A nanobody against a bacterial DUF2267 domain-containing protein

Target, the DUF2267 domain-containing protein: MSDTQVAALDHTIQQTNLWLKKLVEEHHFADRHHAYNALRAVLQALCDQLTNEQAAHLSAQLPILIRGIYFEGWHLGNAKSD

Starting nanobody, numbered sequentially: EVQLLESGGGLVQPGGSLRLSCAASGRLLGLVGMAWFRQAPGKERELVSEILVNGFIFYADSVKGRFTISRDNSKNTLYLQMNSLKPEDTAVYYCNALLLESGELGSYWGQGTLVTVSS

A model of the two together, with the target as the first chain:
């Protein structure tokens, strides 16, 4: 269990670990490292497929650490236009 | 909220083929992936195949080379083409959708469609 002595940081790490646990236990991933890489790739693909407004709205529902991964490499010009 | 409706199950002889369909409806924003699971009588539910929105595809070893998963994004429909069916494939097949929703990674399940492989 991580103890950063900052509650918000500890919480987001714990929530991220719960997501990785779900992926390992329910969705075929060999370990948490493989689950993390898959989640990162999927979050980036989702971010590329959404309009800027949709990406912002979805991000508001994400744990802080996951939100950071979701926006990694994102630019205003990456979003689905039109 | 997401609704999943499976179809295409039935009785087939060994060596035969079936195609399962899963129609997804509702709010699909945040979809991570879709999958087929199956549960044979007296056994635990197992993952058969999964397709993620980034294009990654997984097959269980027991079905590799015989089953093909695909997804029609325009119709929000997941398919499982099952060839060279064996009695061991007899199970209820469930469609699953994994979504990012409300601060969680949530699962939605269909009601299942029965596949029976028997002479």
């Amino acid at each position: 269990m991580s103890d950063t002595q900052v509650a918000a940081l500890d919480h987001t790490i714990q929530q991220t670990n719960l997501w990785l646990k779900k992926l390992v236990e329910e969705h075929h991933f060999a370990d948490r490292h493989h689950a993390y890489n898959a989640l990162r790739a999927v979050l980036q693909a989702l971010c590329d497929q959404l309009t800027n407004e949709q990406a912002a709205h979805l991000s508001a529902q994400l744990p802080i650490l996951i939100r950071g991964i979701y926006f990694e490499g994102w630019h205003l010009g990456n979003a689905k236009s039109d | 909220e997401v609704q999943l409706l499976e179809s295409g199950g039935g009785l087939v002889q060994p060596g035969g083929s079936l195609r399962l369909s899963c129609a997804a409806s509702g709010r699909l924003l945040g979809l991570v992936g879709m999958a087929w699971f199956r549960q044979a009588p007296g056994k635990e539910r197992e993952l058969v195949s999964e397709i993620l929105v980034n294009g990654f595809i997984f097959y269980a070893d027991s079905v590799k080379g015989r089953f093909t998963i695909s997804r029609d994004n325009s119709k929000n429909t997941l398919y499982l083409q099952m060839n060279s069916l064996k009695p061991e494939d007899t199970a209820v097949y469930y469609c699953n959708a994994l979504l990012l929703e409300s601060g969680e990674l949530g699962s939605y399940w269909g009601q299942g469609t029965l596949v029976t492989v028997s002479s």

All structures and binding effects described here were predicted rather than measured.

1. With L98Y+L100I+L105F, predicted affinity decreased, so the starting design remained the current lead. These CDR3 leucines had rested against the target: L98 on H27, L100 on W19, L46, L58 and L62, and L105 on W19, K22 and L23. The variant could not be placed reliably, leaving its contacts unknown.

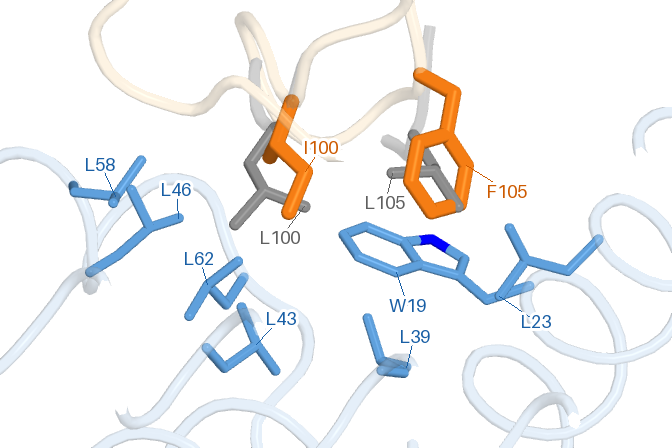
L100I and L105F near target W19, L23 and L58, with old side chains gray, new ones orange and target residues blue. Only one of the repeated predictions is pictured each time, with dashes for its possible hydrogen bonds; the discussion ignores those that don't recur across predictions.

2. F58I+L100I sent predicted binding sharply upward, and this design became the current lead. In CDR2, residue 58 traded target H28 for the neighboring F29, a natural hydrophobic partner for isoleucine. I100 kept target W19, L58 and L62 and exchanged L46 for Q61, while the binder's G103 backbone gained a hydrogen bond to W19. Either mutation could have driven the gain.

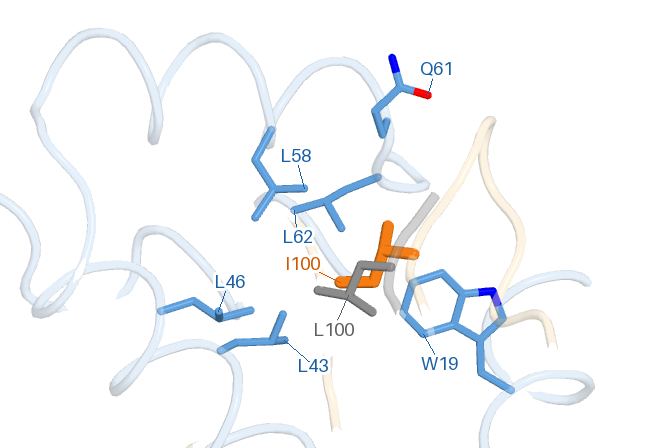
L100I among target W19, L46, L58, Q61 and L62.

3. Introduced into the current lead, I100L+G103L produced a large predicted loss. The restored leucine reached target L43 and L46 but left Q61. L103 added packing on target L62 and P63, yet lacked the glycine's backbone hydrogen bond to Q15. The extra hydrophobic contact may have come at the expense of loop geometry.

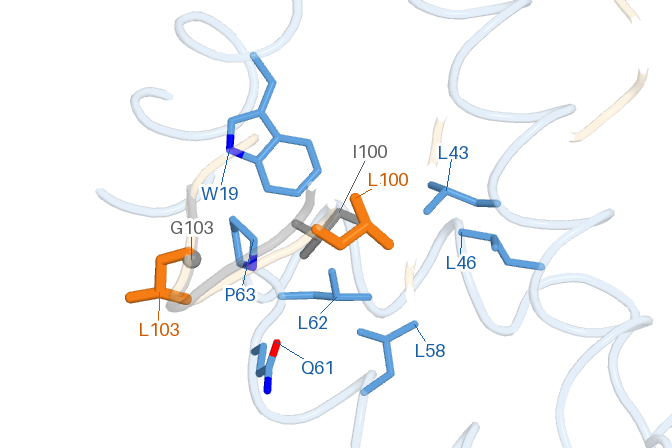
I100L and G103L with target W19, L43, L46, L62 and P63.

4. For V32W+I58L, computed affinity was lower than the current lead's. The CDR1 tryptophan extended beyond target V42 to L23 and L39, but the binder's L105 lost target K22. Leucine at binder position 58 gave up target F29 and only grazed H28, suggesting that side-chain shape mattered there.

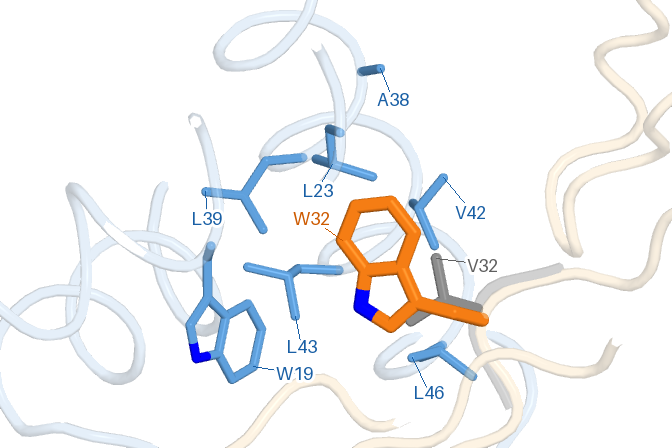
V32W beside target L23, L39 and V42.

5. Our calculations indicated that V53I+G103N+E104N was roughly neutral toward complex formation, and it was not kept. In CDR2, I53 added target A45 and a backbone hydrogen bond to Q49. N103 gained target P63 and lost the bond to Q15, while residue 104 stayed peripheral. Asparagine tolerates many of glycine's backbone conformations, which might explain its accommodation.

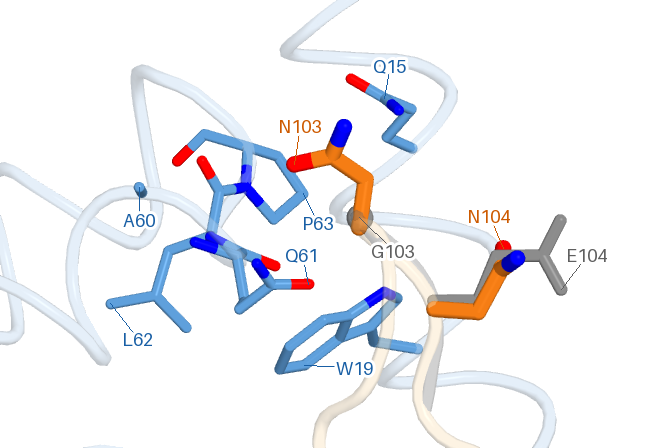
G103N and E104N near target Q15, W19, Q61 and P63.

6. What L98T+G106E+S107D produced was weaker predicted binding. D107 turned a hydrogen bond with target K22 into a salt bridge, but sat near the like-charged target E26, which plausibly offset the benefit. The shorter T98 kept target H27 and lost K22, E106 found no stable partner, and the binder's framework F37 slipped off H27.

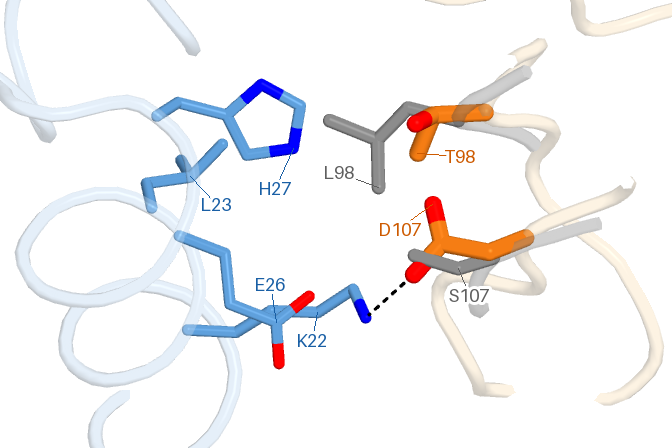
S107D and L98T facing target K22, E26 and H27.

7. As a result of L31M+V32Q+L105F, predicted affinity fell steeply, and no dependable complex emerged. The binder's L31 had only brushed target L46, whereas V32 and L105 had made real packing contacts. A polar glutamine against target V42, or a rigid ring against W19 and L23, could each have been responsible.

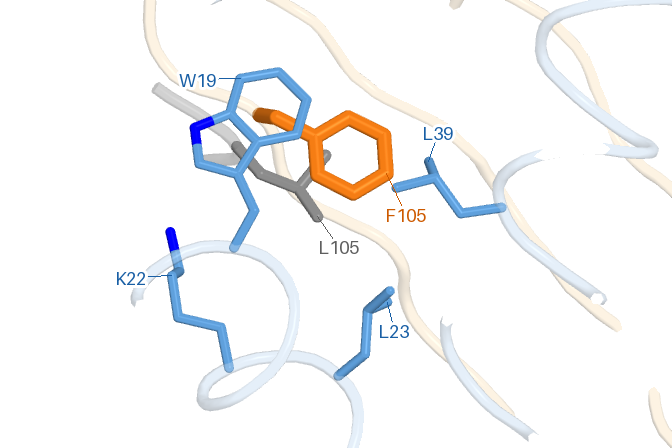
L105F beside target W19, K22 and L23.

8. V32N+L105Y also moved predicted binding far downward, with no trustworthy pose. It repeated the pairing of an amide facing the target's nonpolar V42 with an aromatic in place of the leucine on W19, K22 and L23, so the two suspects remained entangled.

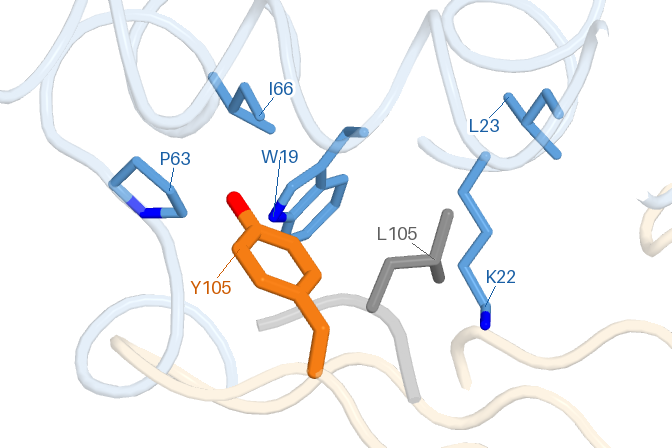
L105Y, laid onto the earlier design's pose, near target W19, K22 and L23.

9. In the current lead, G30P+V53I+I100V brought a loss of modelled binding. P30 in CDR1 made firmer contact with target L58, and I53 and V100 kept their predecessors' partners. The binder's S102 lost its backbone hydrogen bond to target Q61, but the contacts otherwise explained little.

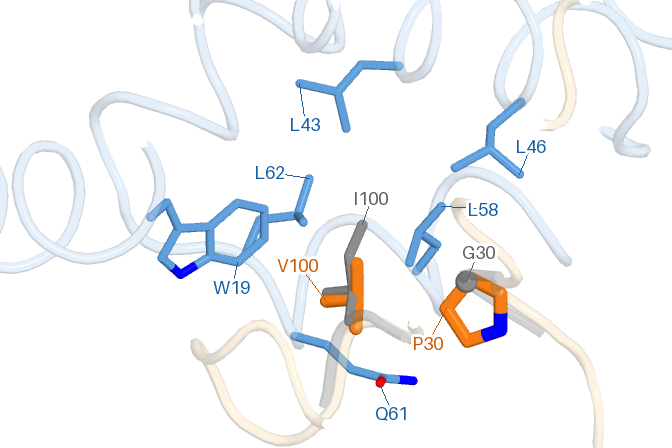
I100V and G30P with target W19, L58, Q61 and L62.

10. V32A+N96F+I100K had a much lower predicted affinity than the current lead, and its placement was uncertain. Lysine would put a charge among the target's W19, L58 and L62, and alanine would offer V42 less surface; both seemed likely liabilities. The binder's N96 had been only marginally in touch with target H27.

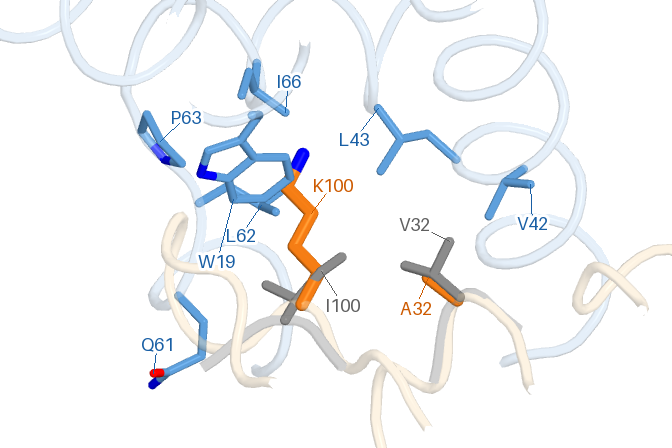
I100K and V32A, laid onto the earlier design's pose, near target W19, V42 and L62.

11. The calculations indicated that L52F+S102R+L105I disfavored complex formation. F52 in CDR2 added target F29 to its V42 contact, and R102 merely preserved the backbone bond to Q61. I105 kept target W19 and made a backbone hydrogen bond to K22, but no longer packed against K22 or L23. Binder residues 53, 98 and 100 also shed contacts, suggesting a generally looser fit.

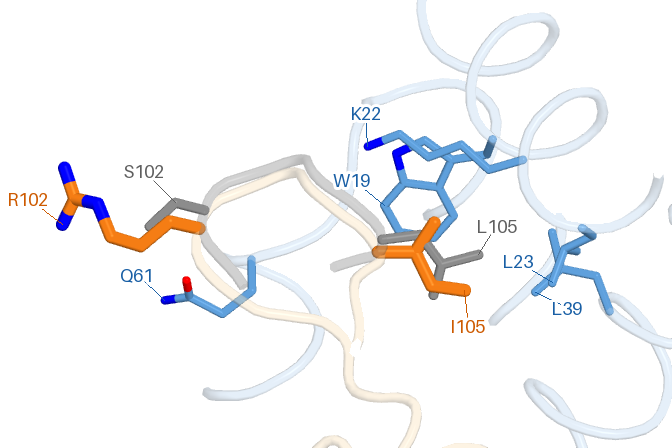
L105I and S102R with target W19, K22, L23 and Q61.

12. V53Y+L105W gave much weaker predicted binding and no reliable pose. Large rings replaced aliphatic side chains that had fitted against target V42 and L46 (residue 53) and W19, K22 and L23 (residue 105). Every aromatic at 105 had now accompanied an uncertain complex, hinting at limited room, although none was tested alone.

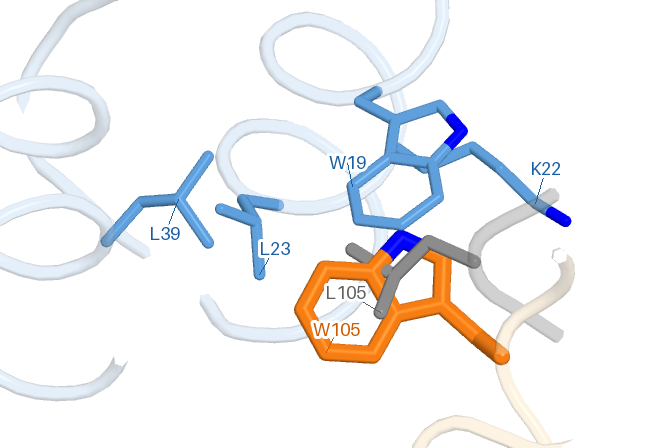
L105W beside target W19, K22 and L23.

13. With L98A+I100V, predicted affinity dropped sharply and the binding mode became unclear. Both mutations trimmed CDR3 side chains, one lying on target K22 and H27 and the other on the patch around W19. V100 had kept its partners in design 9, so the alanine, or the combined loss of volume, was the likelier cause.

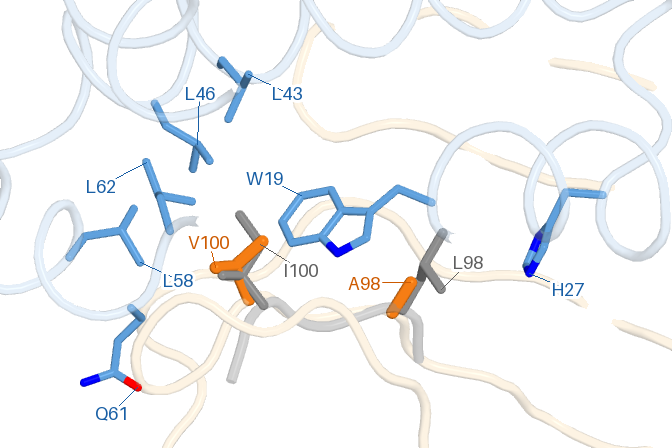
I100V and L98A, laid onto the earlier design's pose, near target W19, H27 and L62.

14. For G30L+N54L, predicted binding went steeply downward. L30 settled on target L58, and the new CDR2 leucine on A41 and A45, where the original residues had made only glancing contact. However, the binder's V53 lost target L46, and I100 lost target L58 and Q61. The added bulk may have displaced better contacts.

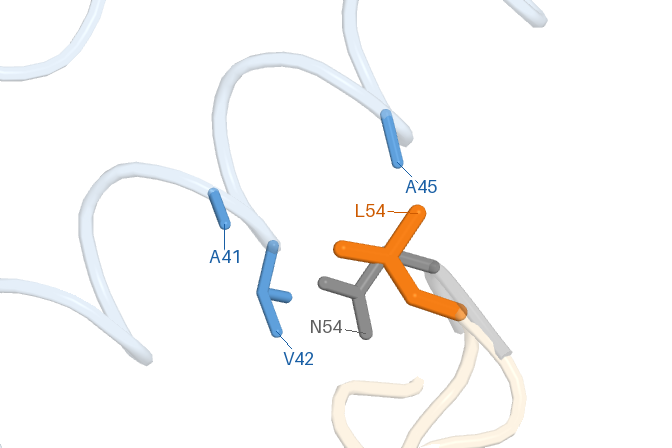
N54L against target A41, V42 and A45.

15. Adding N54I+L98Q to the current lead produced a large computed loss, without a credible pose. Isoleucine put a branched hydrophobe where asparagine had skimmed target A41, V42 and A45. Glutamine removed the leucine from target K22 and H27, a position that seemed to need its nonpolar bulk.

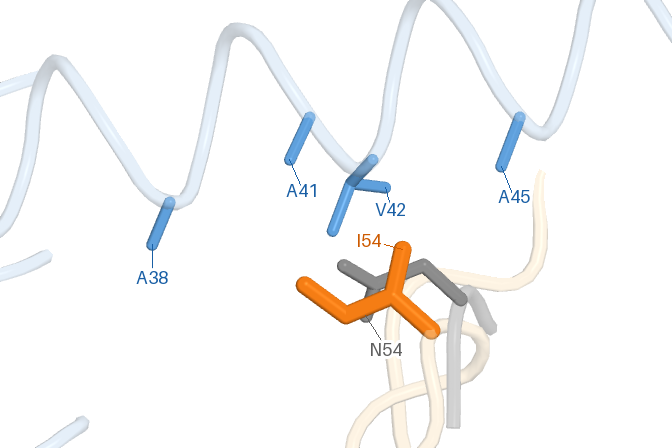
N54I near target A41, V42 and A45.

16. Predicted affinity for G30I+N54Y+G103I was far below the current lead's. All three gained packing: I30 on target L58, Y54 on A45, L46 and Q49, and I103 on Q61, L62 and P63. But the backbone bond from residue 103 to target Q15 disappeared, the binder's L29 left target L50, and its E50 moved from H27 to H28. The enlarged side chains appeared to shift the interface.

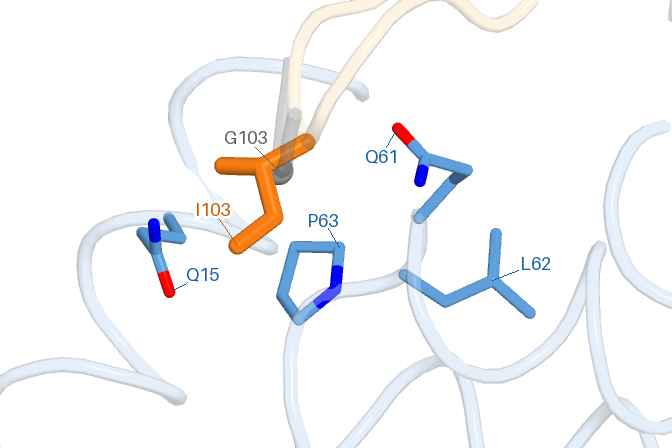
G103I with target Q15, Q61, L62 and P63.

17. Our calculations showed V32I+F56Y+S102F disfavoring the complex. The mutated residues kept their relationships with the target: I32 on V42, Y56 just reaching F29, and the F102 backbone bonded to Q61. Elsewhere, the binder's V53 lost target V42 and G103 lost its bond to W19, though which mutation caused this was unclear.

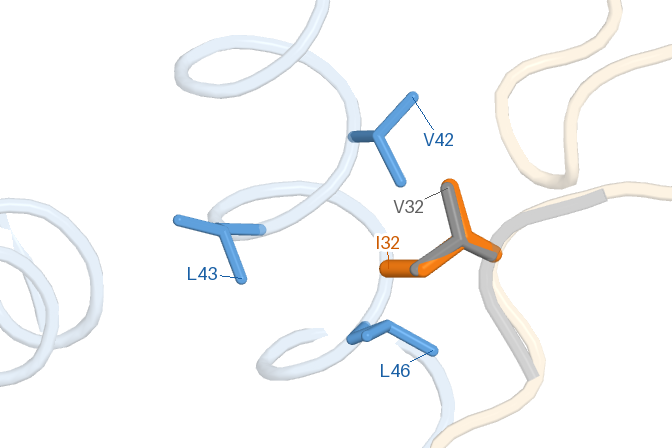
V32I beside target V42, L43 and L46.

18. E50T+L52F+V53I produced tighter predicted binding and became the current lead. T50 retained the hydrogen bond and packing with target H27, without the glutamate's charge. F52 spread from target V42 onto L23 and F29, plausibly filling a hydrophobic gap, while I53 kept V42 and L46. Both L52F and V53I had appeared in losing designs, so their value may depend on context, and no single mutation could be credited.

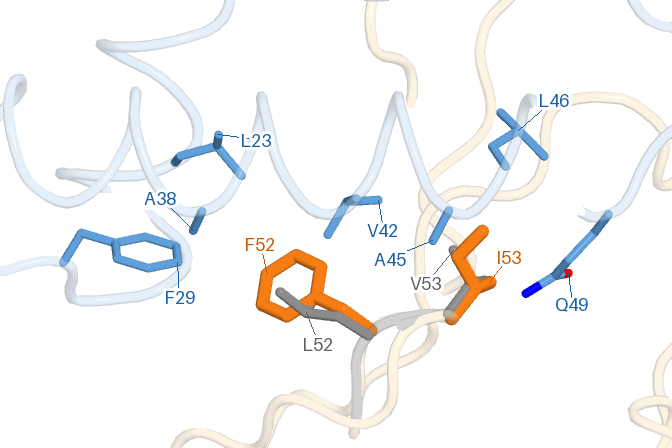
V53I and L52F among target L23, F29, V42 and L46.

The best design overall was design 18, carrying E50T+L52F+V53I+F58I+L100I. It was predicted to bind far better than the start, with a confidently modelled interface.

Final sequence: EVQLLESGGGLVQPGGSLRLSCAASGRLLGLVGMAWFRQAPGKERELVSTIFINGFIIYADSVKGRFTISRDNSKNTLYLQMNSLKPEDTAVYYCNALLIESGELGSYWGQGTLVTVSS

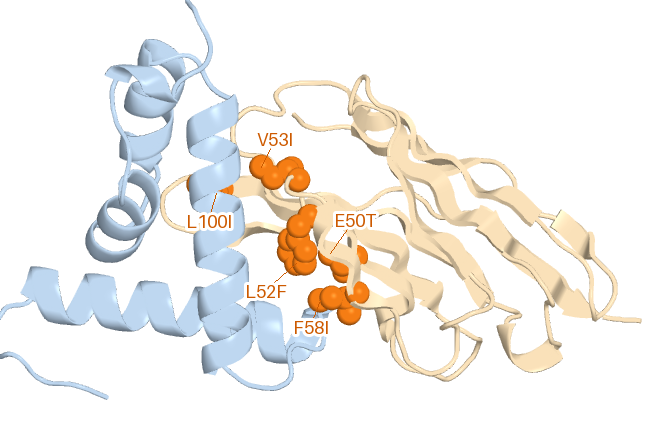
The final complex, with the target pale blue, the binder pale orange and side chains that differ from the start shown as orange spheres.

The predictions favored a closely fitted, mostly hydrophobic interface, although mutations always came in groups and individual preferences remain inferences. In CDR3, they favored medium aliphatic side chains: L98 on target K22 and H27, I100 on target W19, L58, Q61 and L62, and L105 on target W19, K22 and L23. The binder's S102 and G103 contributed backbone hydrogen bonds to target Q61, G103 also bonded to W19, and a neutral S107 served target K22.

The target's L23, F29, V42 and L46 were best covered by the binder's V32, F52, I53 and I58. Target H27 took a hydrogen bond from binder T50 and packing from framework F37 and L47.

The predictions argued against aromatics at binder position 105, smaller or polar residues at 32, 98 and 100, enlargement at 32, bulky hydrophobes at 30, 54 and 103, and possibly an acid near target E26. Added contacts tended not to pay when existing ones were lost.